The target is an acylphosphatase from Teratosphaeriaceae.

Target sequence: MSKRITYKVEGDVQGVNYRSFAVQKANGLNITGWAKNESDGTVGGEAQGDASSIDKFVEHLRMGPSAAKVSKVDHSDIETKNSDNGFER

Starting antibody Fv, numbered sequentially along each chain: VH: EVQLVQSGAEVKKPGSSVKVSCKASGGSFRRSISSWVRQAPGQGLEWMGGYHPFLETANYAQKFQGRVTITADESTSTAYMELSSLRSEDTAVYYCARLVYRYSGGSSYIKKAFAYWGQGTLVTVSS VL: DIQMTQSPSSLSASVGDRVTITCRASQSIYTSLNWYQQKPGKAPKLLIYDASSLESGVPSRFSGSGSGTDFTLTISSLQPEDFATYYCQQDYRRPYTFGQGTKLEIK

The two are predicted to dock like this:
């Protein structure tokens, strides 16, 4: 079943190719949504896909790219959307 | 509480391979990175790599790339480290260790330290 | 790779002494620094994570401090069971690397 989440990643996660990492993982999992750097130093976004793919996506967020230090990942369910154009950064 | 129990000591000839097992009990095996650290006699600790069972991804230190394979069997909660083309300088105690993510519900806190270690497996490489 | 350099390589001390061991990273690792204790024939034991956070079950005489490139492990009043080898380790970037160790011996 299709599922959409909002998420926030805390740590040393900006300036380390985190958004490109998120795009790569989302594309490999057929996930749509987005990732952006936030003014508080976090990375935030939304992701939509089947429930098992979202579960793997969140686990990838916890790992992060090699240059990142991920300290916390928050996510929660939100309503699905029909209007995404892939996974944007 | 996580407990890690490793397979017994091995004596190997140069050029052969060794496969060390690490059986876990407690905690989440699937979401814990199975990590391997070795220690040659009288020497310090050297990280070899890790494997994430759920993501089915491995990361190896460049020094071991091409010779080491780390895998896991979720049904038995057992991780494996195989090192090929053994040399005498591969004589060491091999430890499994767990890098654990703590999470519940929609929040997860990442603790990236080796809190749990196996008892070690001595691998001796000699002709 | 991030090199971790410990000082001193060995240290002799008496029970009750205050002991300080230092660790330097070859580049900033922020607070991504862990400390381990290892006794002969045993696996390492985690003492401190994230530079200064005390692992559960570790006595309060152990403390860690520092950020960036310079870190310190302090034992405020040395006990007989504290004679061991101590390692720092960075978890900022793979490969995760350890210091060469500091052997703490009884005087």
């Amino acid at each position: 079943m299709s599922k959409r989440i909002t998420y926030k990643v805390e740590g040393d996660v900006q300036g380390v190719n985190y958004r490109s990492f998120a795009v790569q993982k989302a594309n490999g999992l057929n996930i749509t949504g987005w990732a952006k750097n936030e003014s508080d130093g976090t990375v935030g976004g939304e992701a939509q896909g089947d429930a098992s793919s979202i579960d793997k996506f969140v686990e990838h967020l916890r790992m992060g790219p090699s240059a990142a230090k991920v300290s916390k990942v928050d996510h929660s369910d939100i309503e699905t959307k029909n209007s995404d154009n892939g996974f944007e950064r | 509480e996580v407990q890690l129990v490793q397979s017994g000591a091995e004596v190997k000839k140069p050029g052969s391979s060794v496969k060390v097992s690490c059986k876990a009990s407690g905690g989440s095996f699937r979401r814990s990175i199975s990590s391997w650290v070795r220690q040659a006699p009288g020497q310090g600790l050297e990280w070899m790599g890790g494997y994430h069972p759920f993501l089915e991804t491995a990361n190896y230190a460049q020094k071991f790339q091409g010779r080491v394979t780390i895998t896991a069997d979720e049904s038995t909660s057992t991780a494996y480290m195989e090192l090929s083309s053994l040399r005498s300088e591969d004589t060491a105690v091999y430890y499994c260790a767990r890098l654990v993510y703590r999470y519940s519900g929609g929040s997860s806190y990442i603790k990236k330290a080796f809190a749990y270690w196996g008892q070690g497996t001595l691998v001796t490489v000699s002709s | 790779d991030i090199q971790m350099t410990q000082s001193p390589s060995s240290l002799s001390a008496s029970v009750g002494d205050r002991v300080t061991i230092t660790c330097r990273a070859s580049q900033s690792i922020y607070t991504s620094l862990n400390w381990y204790q290892q006794k002969p024939g045993k696996a390492p034991k985690l003492l401190i994570y994230d530079a200064s956070s005390l692992e559960s079950g570790v006595p309060s005489r152990f403390s860690g401090s520092g950020s960036g490139t310079d870190f310190t492990l302090t034992i405020s009043s040395l006990q007989p069971e504290d004679f061991a080898t101590y390692y720092c380790q960075q978890d900022y970037r793979r490969p995760y690397t350890f210091g060469q160790g500091t052997k703490l011996e009884i005087k």

All structures and binding outcomes described here are computed predictions, not measurements.

The first variant introduces heavy-chain S107G into the starting design, the initial reference, removing a serine that hydrogen-bonds to target D74. Its predicted grip is no tighter or looser than before. Glycine makes no lasting contact, but heavy-chain S108 takes over the bond to D74, which may compensate. The mutation is not kept.

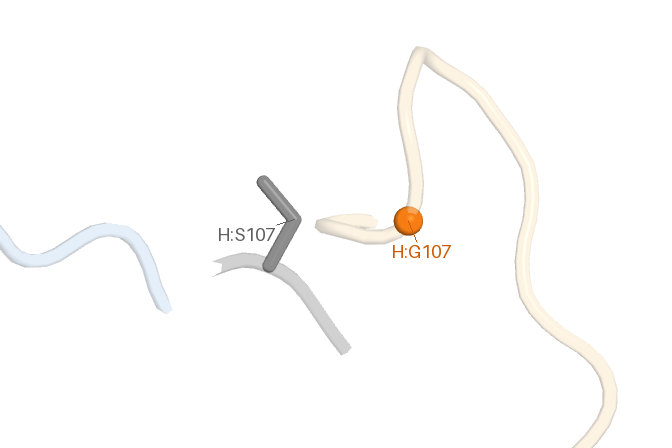
Heavy-chain S107G, with the old side chain gray and the new orange; target residues, blue in close-ups, are too distant to appear here. Each close-up shows one of several predicted models, with close polar atoms joined by dashes; some don't hold up in repeat predictions, and the text doesn't count them.

Heavy-chain F54N replaces a ring lying against target D55, K56 and E59, while light-chain S32A alters a contact with target K69. Given both, the binder will likely bind far worse. No reliable pose emerges, so loss of the aromatic packing is only a plausible cause.

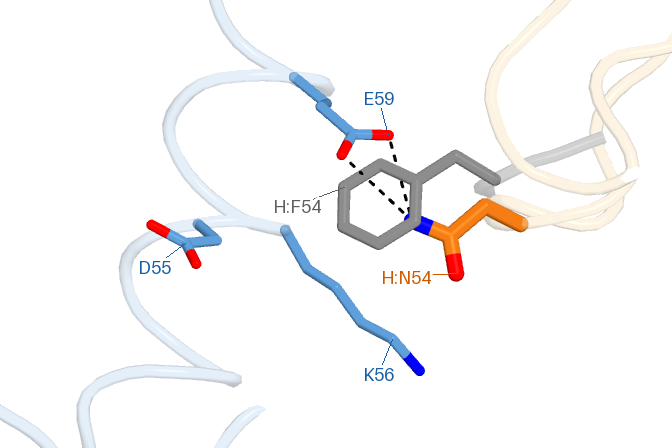
Heavy-chain F54N with target D55, K56 and E59.

Heavy-chain T57V and K112D change a threonine without stable contacts and a lysine that grazes target K69. Predicted affinity increases, and this variant becomes the reference. The valine meets target M63, and the aspartate forms a salt bridge with K69. Covering a hydrophobic methionine and turning repulsion into attraction could each help, but their contributions cannot be separated.

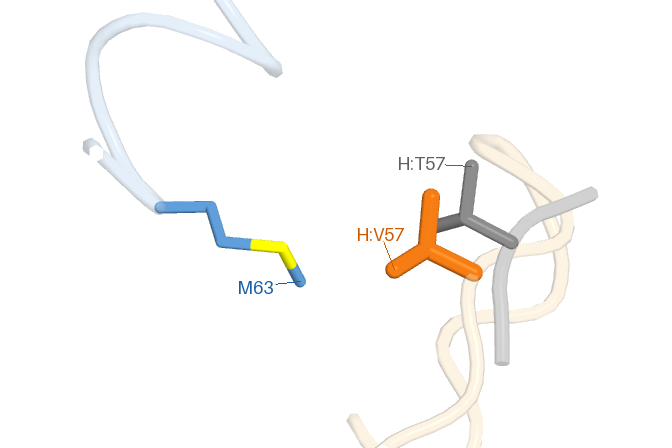
Heavy-chain T57V with target M63.

Heavy-chain R102E reverses the charge of a CDR-H3 residue that has no lasting target contact. The binder is now predicted to bind more readily, and the mutation joins the reference. Glutamate finds no partner either, so contacts do not explain the gain; longer-range attraction to the site's basic residues is one possibility.

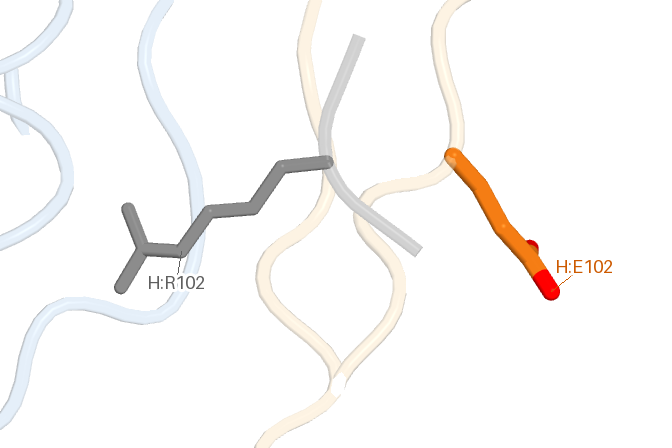
Heavy-chain R102E, with no target residue near enough to draw.

Heavy-chain S108K and I110W alter residues that both touch target R62 and form backbone hydrogen bonds with a target strand, at V73 and S71 respectively. The modelled grip is far looser. Both strand bonds disappear, the lysine sits near R62, and the tryptophan rests against R62 and M63. Charge repulsion and added bulk probably disturb the pairing of loop and strand.

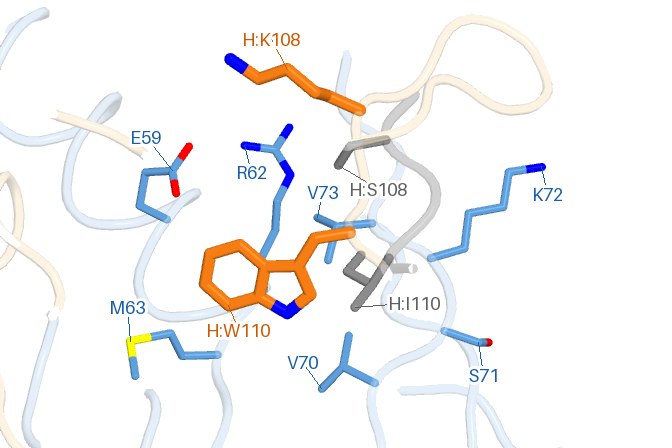
Heavy-chain S108K and I110W with target R62, M63 and V70 to V73.

Heavy-chain Y101K replaces a tyrosine resting on target R62, and light-chain R93V an arginine that brushes target A67. With these mutations, the binder is expected to bind much worse. The valine settles against A67, but the lysine holds no contact. Exchanging a ring for a positive charge near R62 is a likely cost, though neither mutation is tested alone.

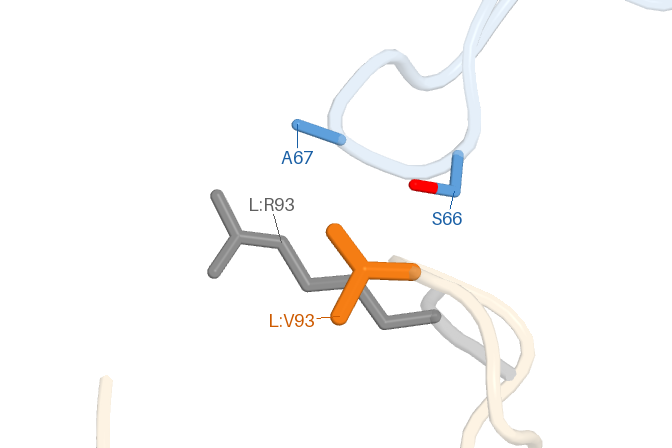
Light-chain R93V with target S66 and A67.

Heavy-chain I110W is next paired with light-chain S32Q. The isoleucine contacts target R62 and V70 to K72, whereas the serine hardly reaches target K69. Computed affinity falls sharply. Glutamine lies against K69 and tryptophan bonds to the backbone of R62, but the isoleucine's strand contacts are gone. This recurring loss suggests that tryptophan is too large for the position.

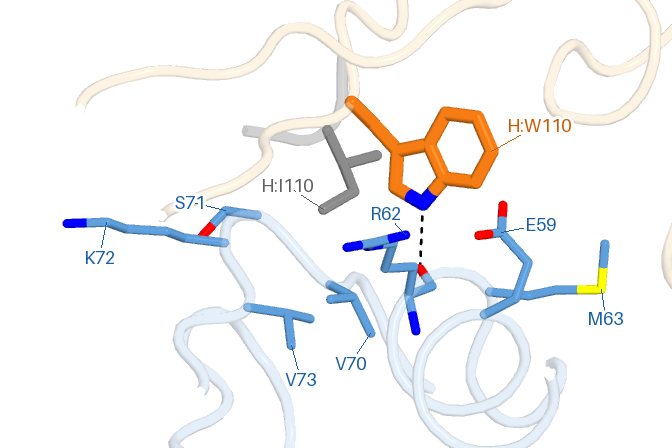
Heavy-chain I110W with target E59, R62, M63 and V70 to V73.

Heavy-chain Y103A removes a ring from target R62, and light-chain Y30N changes a glancing contact with target D12. The binder now associates more readily in the prediction, and both mutations enter the reference. Alanine has no stable contact and asparagine still only skims D12, but heavy-chain Y101 gains hydrogen bonds to target E59 and R62. Removing one tyrosine may let its neighbour settle better.

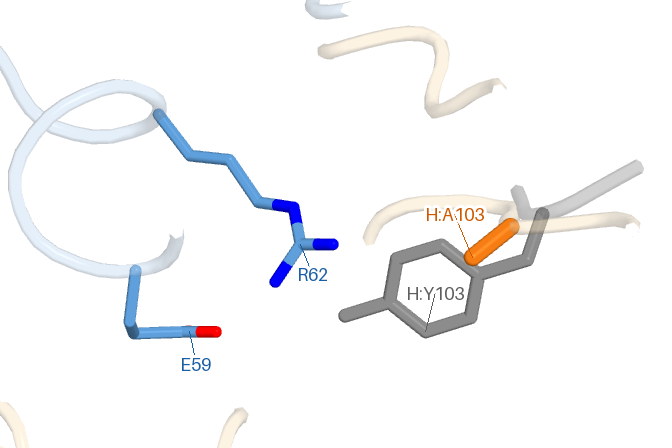
Heavy-chain Y103A with target E59 and R62.

Heavy-chain Y109R replaces a tyrosine that lies along target K72 and hydrogen-bonds to it. The predicted grip is looser than that of the reference. Arginine retains the packing without the bond, and its positive charge probably suits the lysine poorly.

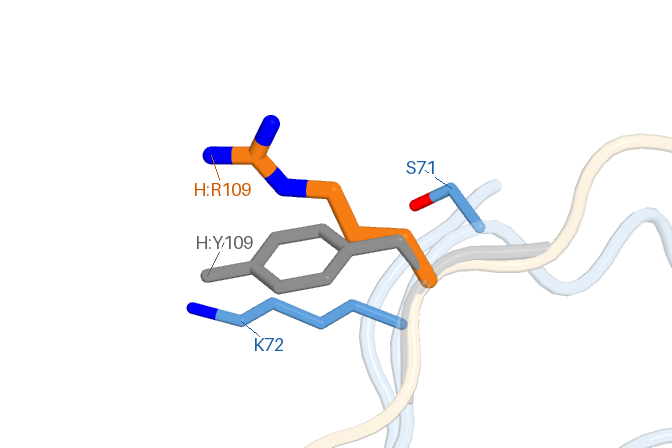
Heavy-chain Y109R with target S71 and K72.

Light-chain R94H changes an arginine in marginal contact with target M63 to S66. Given histidine, the binder will likely bind no differently, and the reference stands. The new residue has no persistent contact, suggesting that this position contributes little.

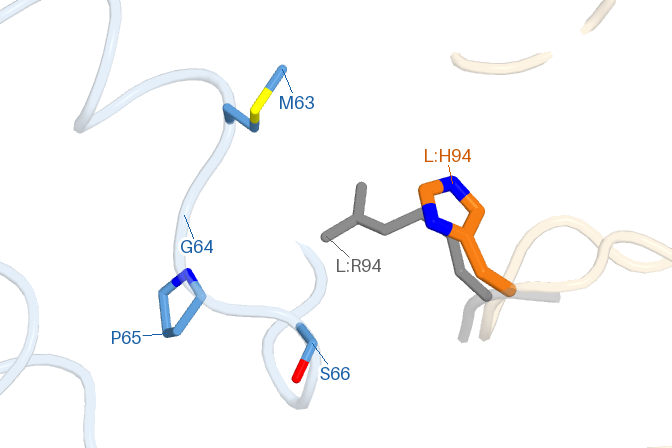
Light-chain R94H with target M63 to S66.

Heavy-chain L55K and I110F replace a leucine touching target K56, E59, H60 and M63, and the isoleucine touching target R62, V70 and S71. Predicted affinity decreases greatly. The complex cannot be placed with confidence, leaving the new contacts unknown. A charge against the helix, a bulky ring against the strand, or both may be responsible.

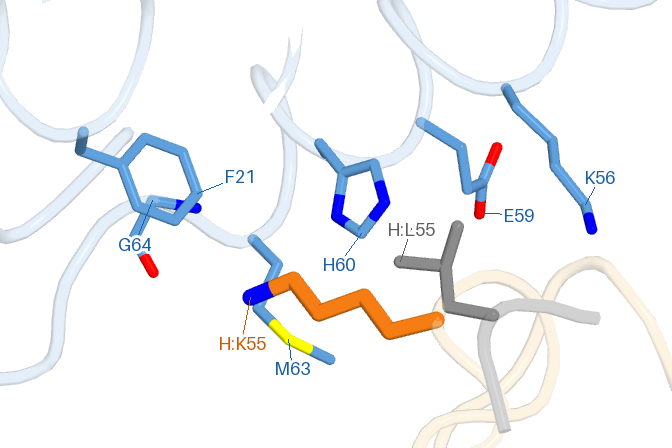
Heavy-chain L55K, overlaid on the reference pose, with target K56, E59, H60 and M63.

Heavy-chain F54L and V57A shrink the phenylalanine against target D55, K56 and E59 and the valine against target M63. So altered, the binder is expected to bind less readily. Leucine keeps K56 and E59 but misses D55, while neither the alanine nor heavy-chain I33 holds M63. Thinner coverage of the helix probably accounts for the decline.

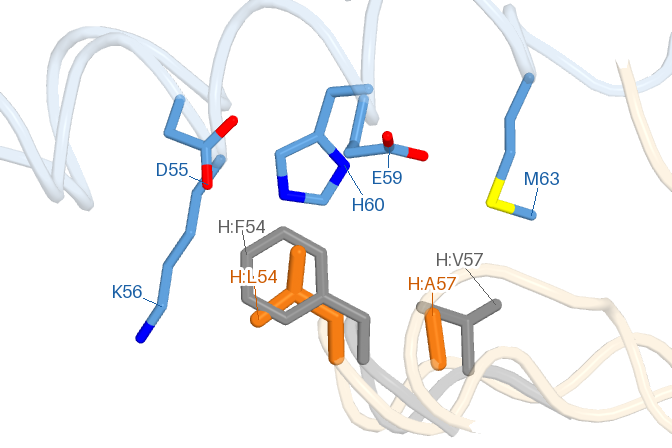
Heavy-chain F54L and V57A with target D55, K56, E59 and M63.

Heavy-chain F54W and S108W enlarge the same phenylalanine and the serine that hydrogen-bonds to target R62 and V73. The computed grip loosens. Heavy-chain W54 preserves its helix contacts, but W108 keeps only the backbone bond to V73. Heavy-chain R31 also loses its salt bridge to target D55, and heavy-chain Y101 its bond to R62. The larger rings appear to disrupt this polar network.

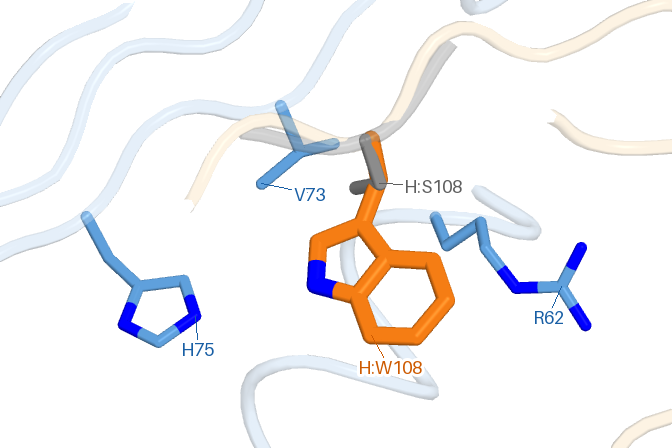
Heavy-chain S108W with target R62, V73 and H75.

Heavy-chain S108D and D112P change that serine and the aspartate paired with target K69. A binder given both will likely bind far worse. The new aspartate forms a salt bridge with target R62, but the serine's side-chain bonds are lost, and proline merely rests against K69. The new bridge evidently fails to compensate, and proline may also distort the loop.

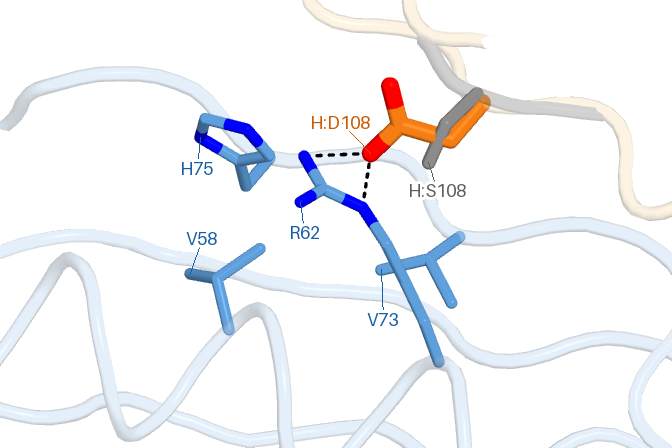
Heavy-chain S108D with target V58, R62, V73 and H75.

Heavy-chain G106D replaces a glycine whose backbone bonds to that of target H75. Modelled affinity drops steeply. The bond vanishes, the pose shifts, and heavy-chain I33 and L55 leave target M63. The loop may need glycine's flexibility here, or the aspartate may be repelled by target D74.

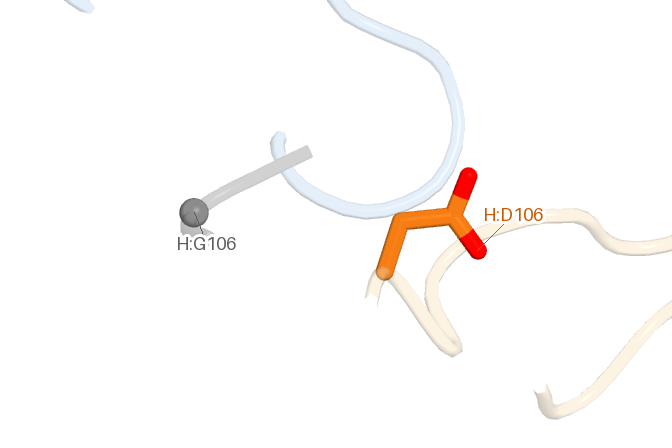
Heavy-chain G106D, with no target residue near enough to draw.

Heavy-chain Y101D and I110V alter the tyrosine bonded to target E59 and R62 and the isoleucine spanning R62 and the strand. The binder is now predicted to bind far less readily. It adopts a different pose, with the valine against target K25 and G28 and the aspartate unengaged. Losing the ring and placing an acid near E59 may destabilize the original arrangement, although the shorter valine could contribute.

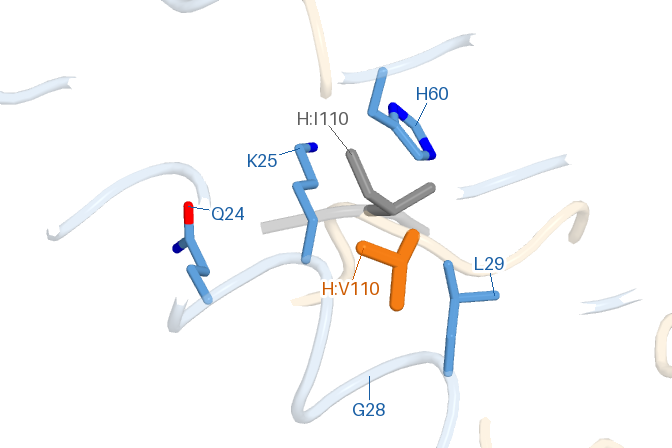
Heavy-chain I110V, with the reference overlaid on the variant's pose, beside target Q24, K25, G28 and L29.

Heavy-chain S107L and Y109Q replace residues that hydrogen-bond to target D74 and K72, respectively. The predicted grip is about the same, and the reference is retained. Both new side chains touch the same partners without hydrogen bonds. Those bonds therefore seem dispensable, which points to charge as the problem with heavy-chain Y109R.

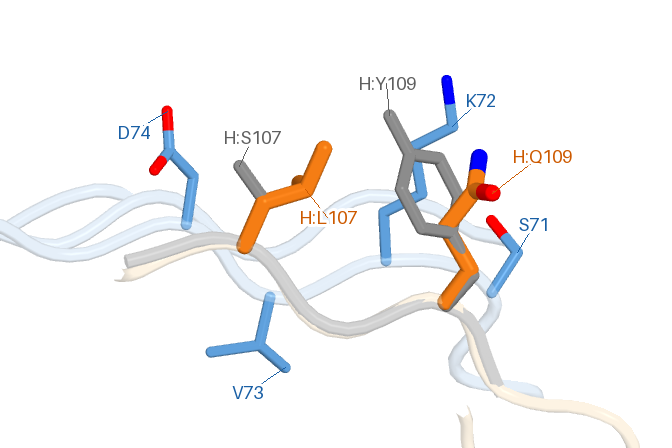
Heavy-chain S107L and Y109Q with target S71 to D74.

The best design carries heavy-chain T57V, R102E, Y103A and K112D with light-chain Y30N, and is predicted to bind far better than the starting design, with a confidently modelled interface.

Final sequence: VH: EVQLVQSGAEVKKPGSSVKVSCKASGGSFRRSISSWVRQAPGQGLEWMGGYHPFLEVANYAQKFQGRVTITADESTSTAYMELSSLRSEDTAVYYCARLVYEASGGSSYIKDAFAYWGQGTLVTVSS VL: DIQMTQSPSSLSASVGDRVTITCRASQSINTSLNWYQQKPGKAPKLLIYDASSLESGVPSRFSGSGSGTDFTLTISSLQPEDFATYYCQQDYRRPYTFGQGTKLEIK

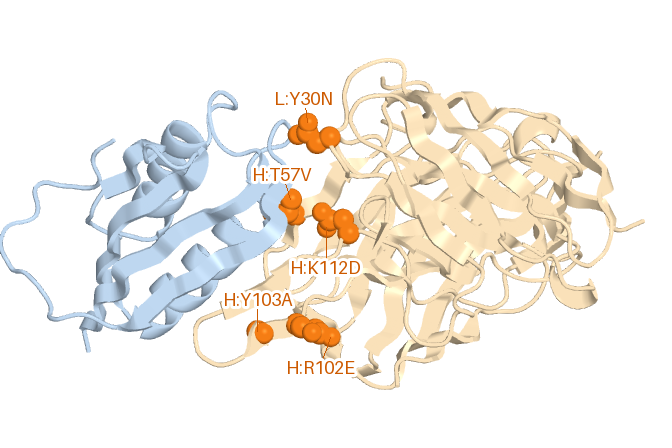
The final complex, with the target pale blue, the binder pale orange and the mutated side chains as orange spheres.

The predictions favor a binder that holds both the target's D55 to M63 helix and its K69 to H75 strand. On the helix, they favor hydrophobic coverage by heavy-chain I33, F54, L55 and V57, with heavy-chain R31, H52 and Y101 supplying polar partners for target E59. Along the strand, they favor backbone pairing through glycine at heavy-chain 106, a small hydroxyl side chain at 108 and isoleucine at 110. Target K69 is best met by acids, at heavy-chain 112 and light-chain 91.

Heavy-chain 107 and light-chain 94 tolerate the substitutions tried, and heavy-chain 102 does better with glutamate than arginine. The predictions disfavor large rings at heavy-chain 108 or 110, positive charges facing target R62 or K72, aspartate at heavy-chain 106, and loss of the heavy-chain Y101 ring. Because many mutations occur only in pairs, most of these preferences remain inferences.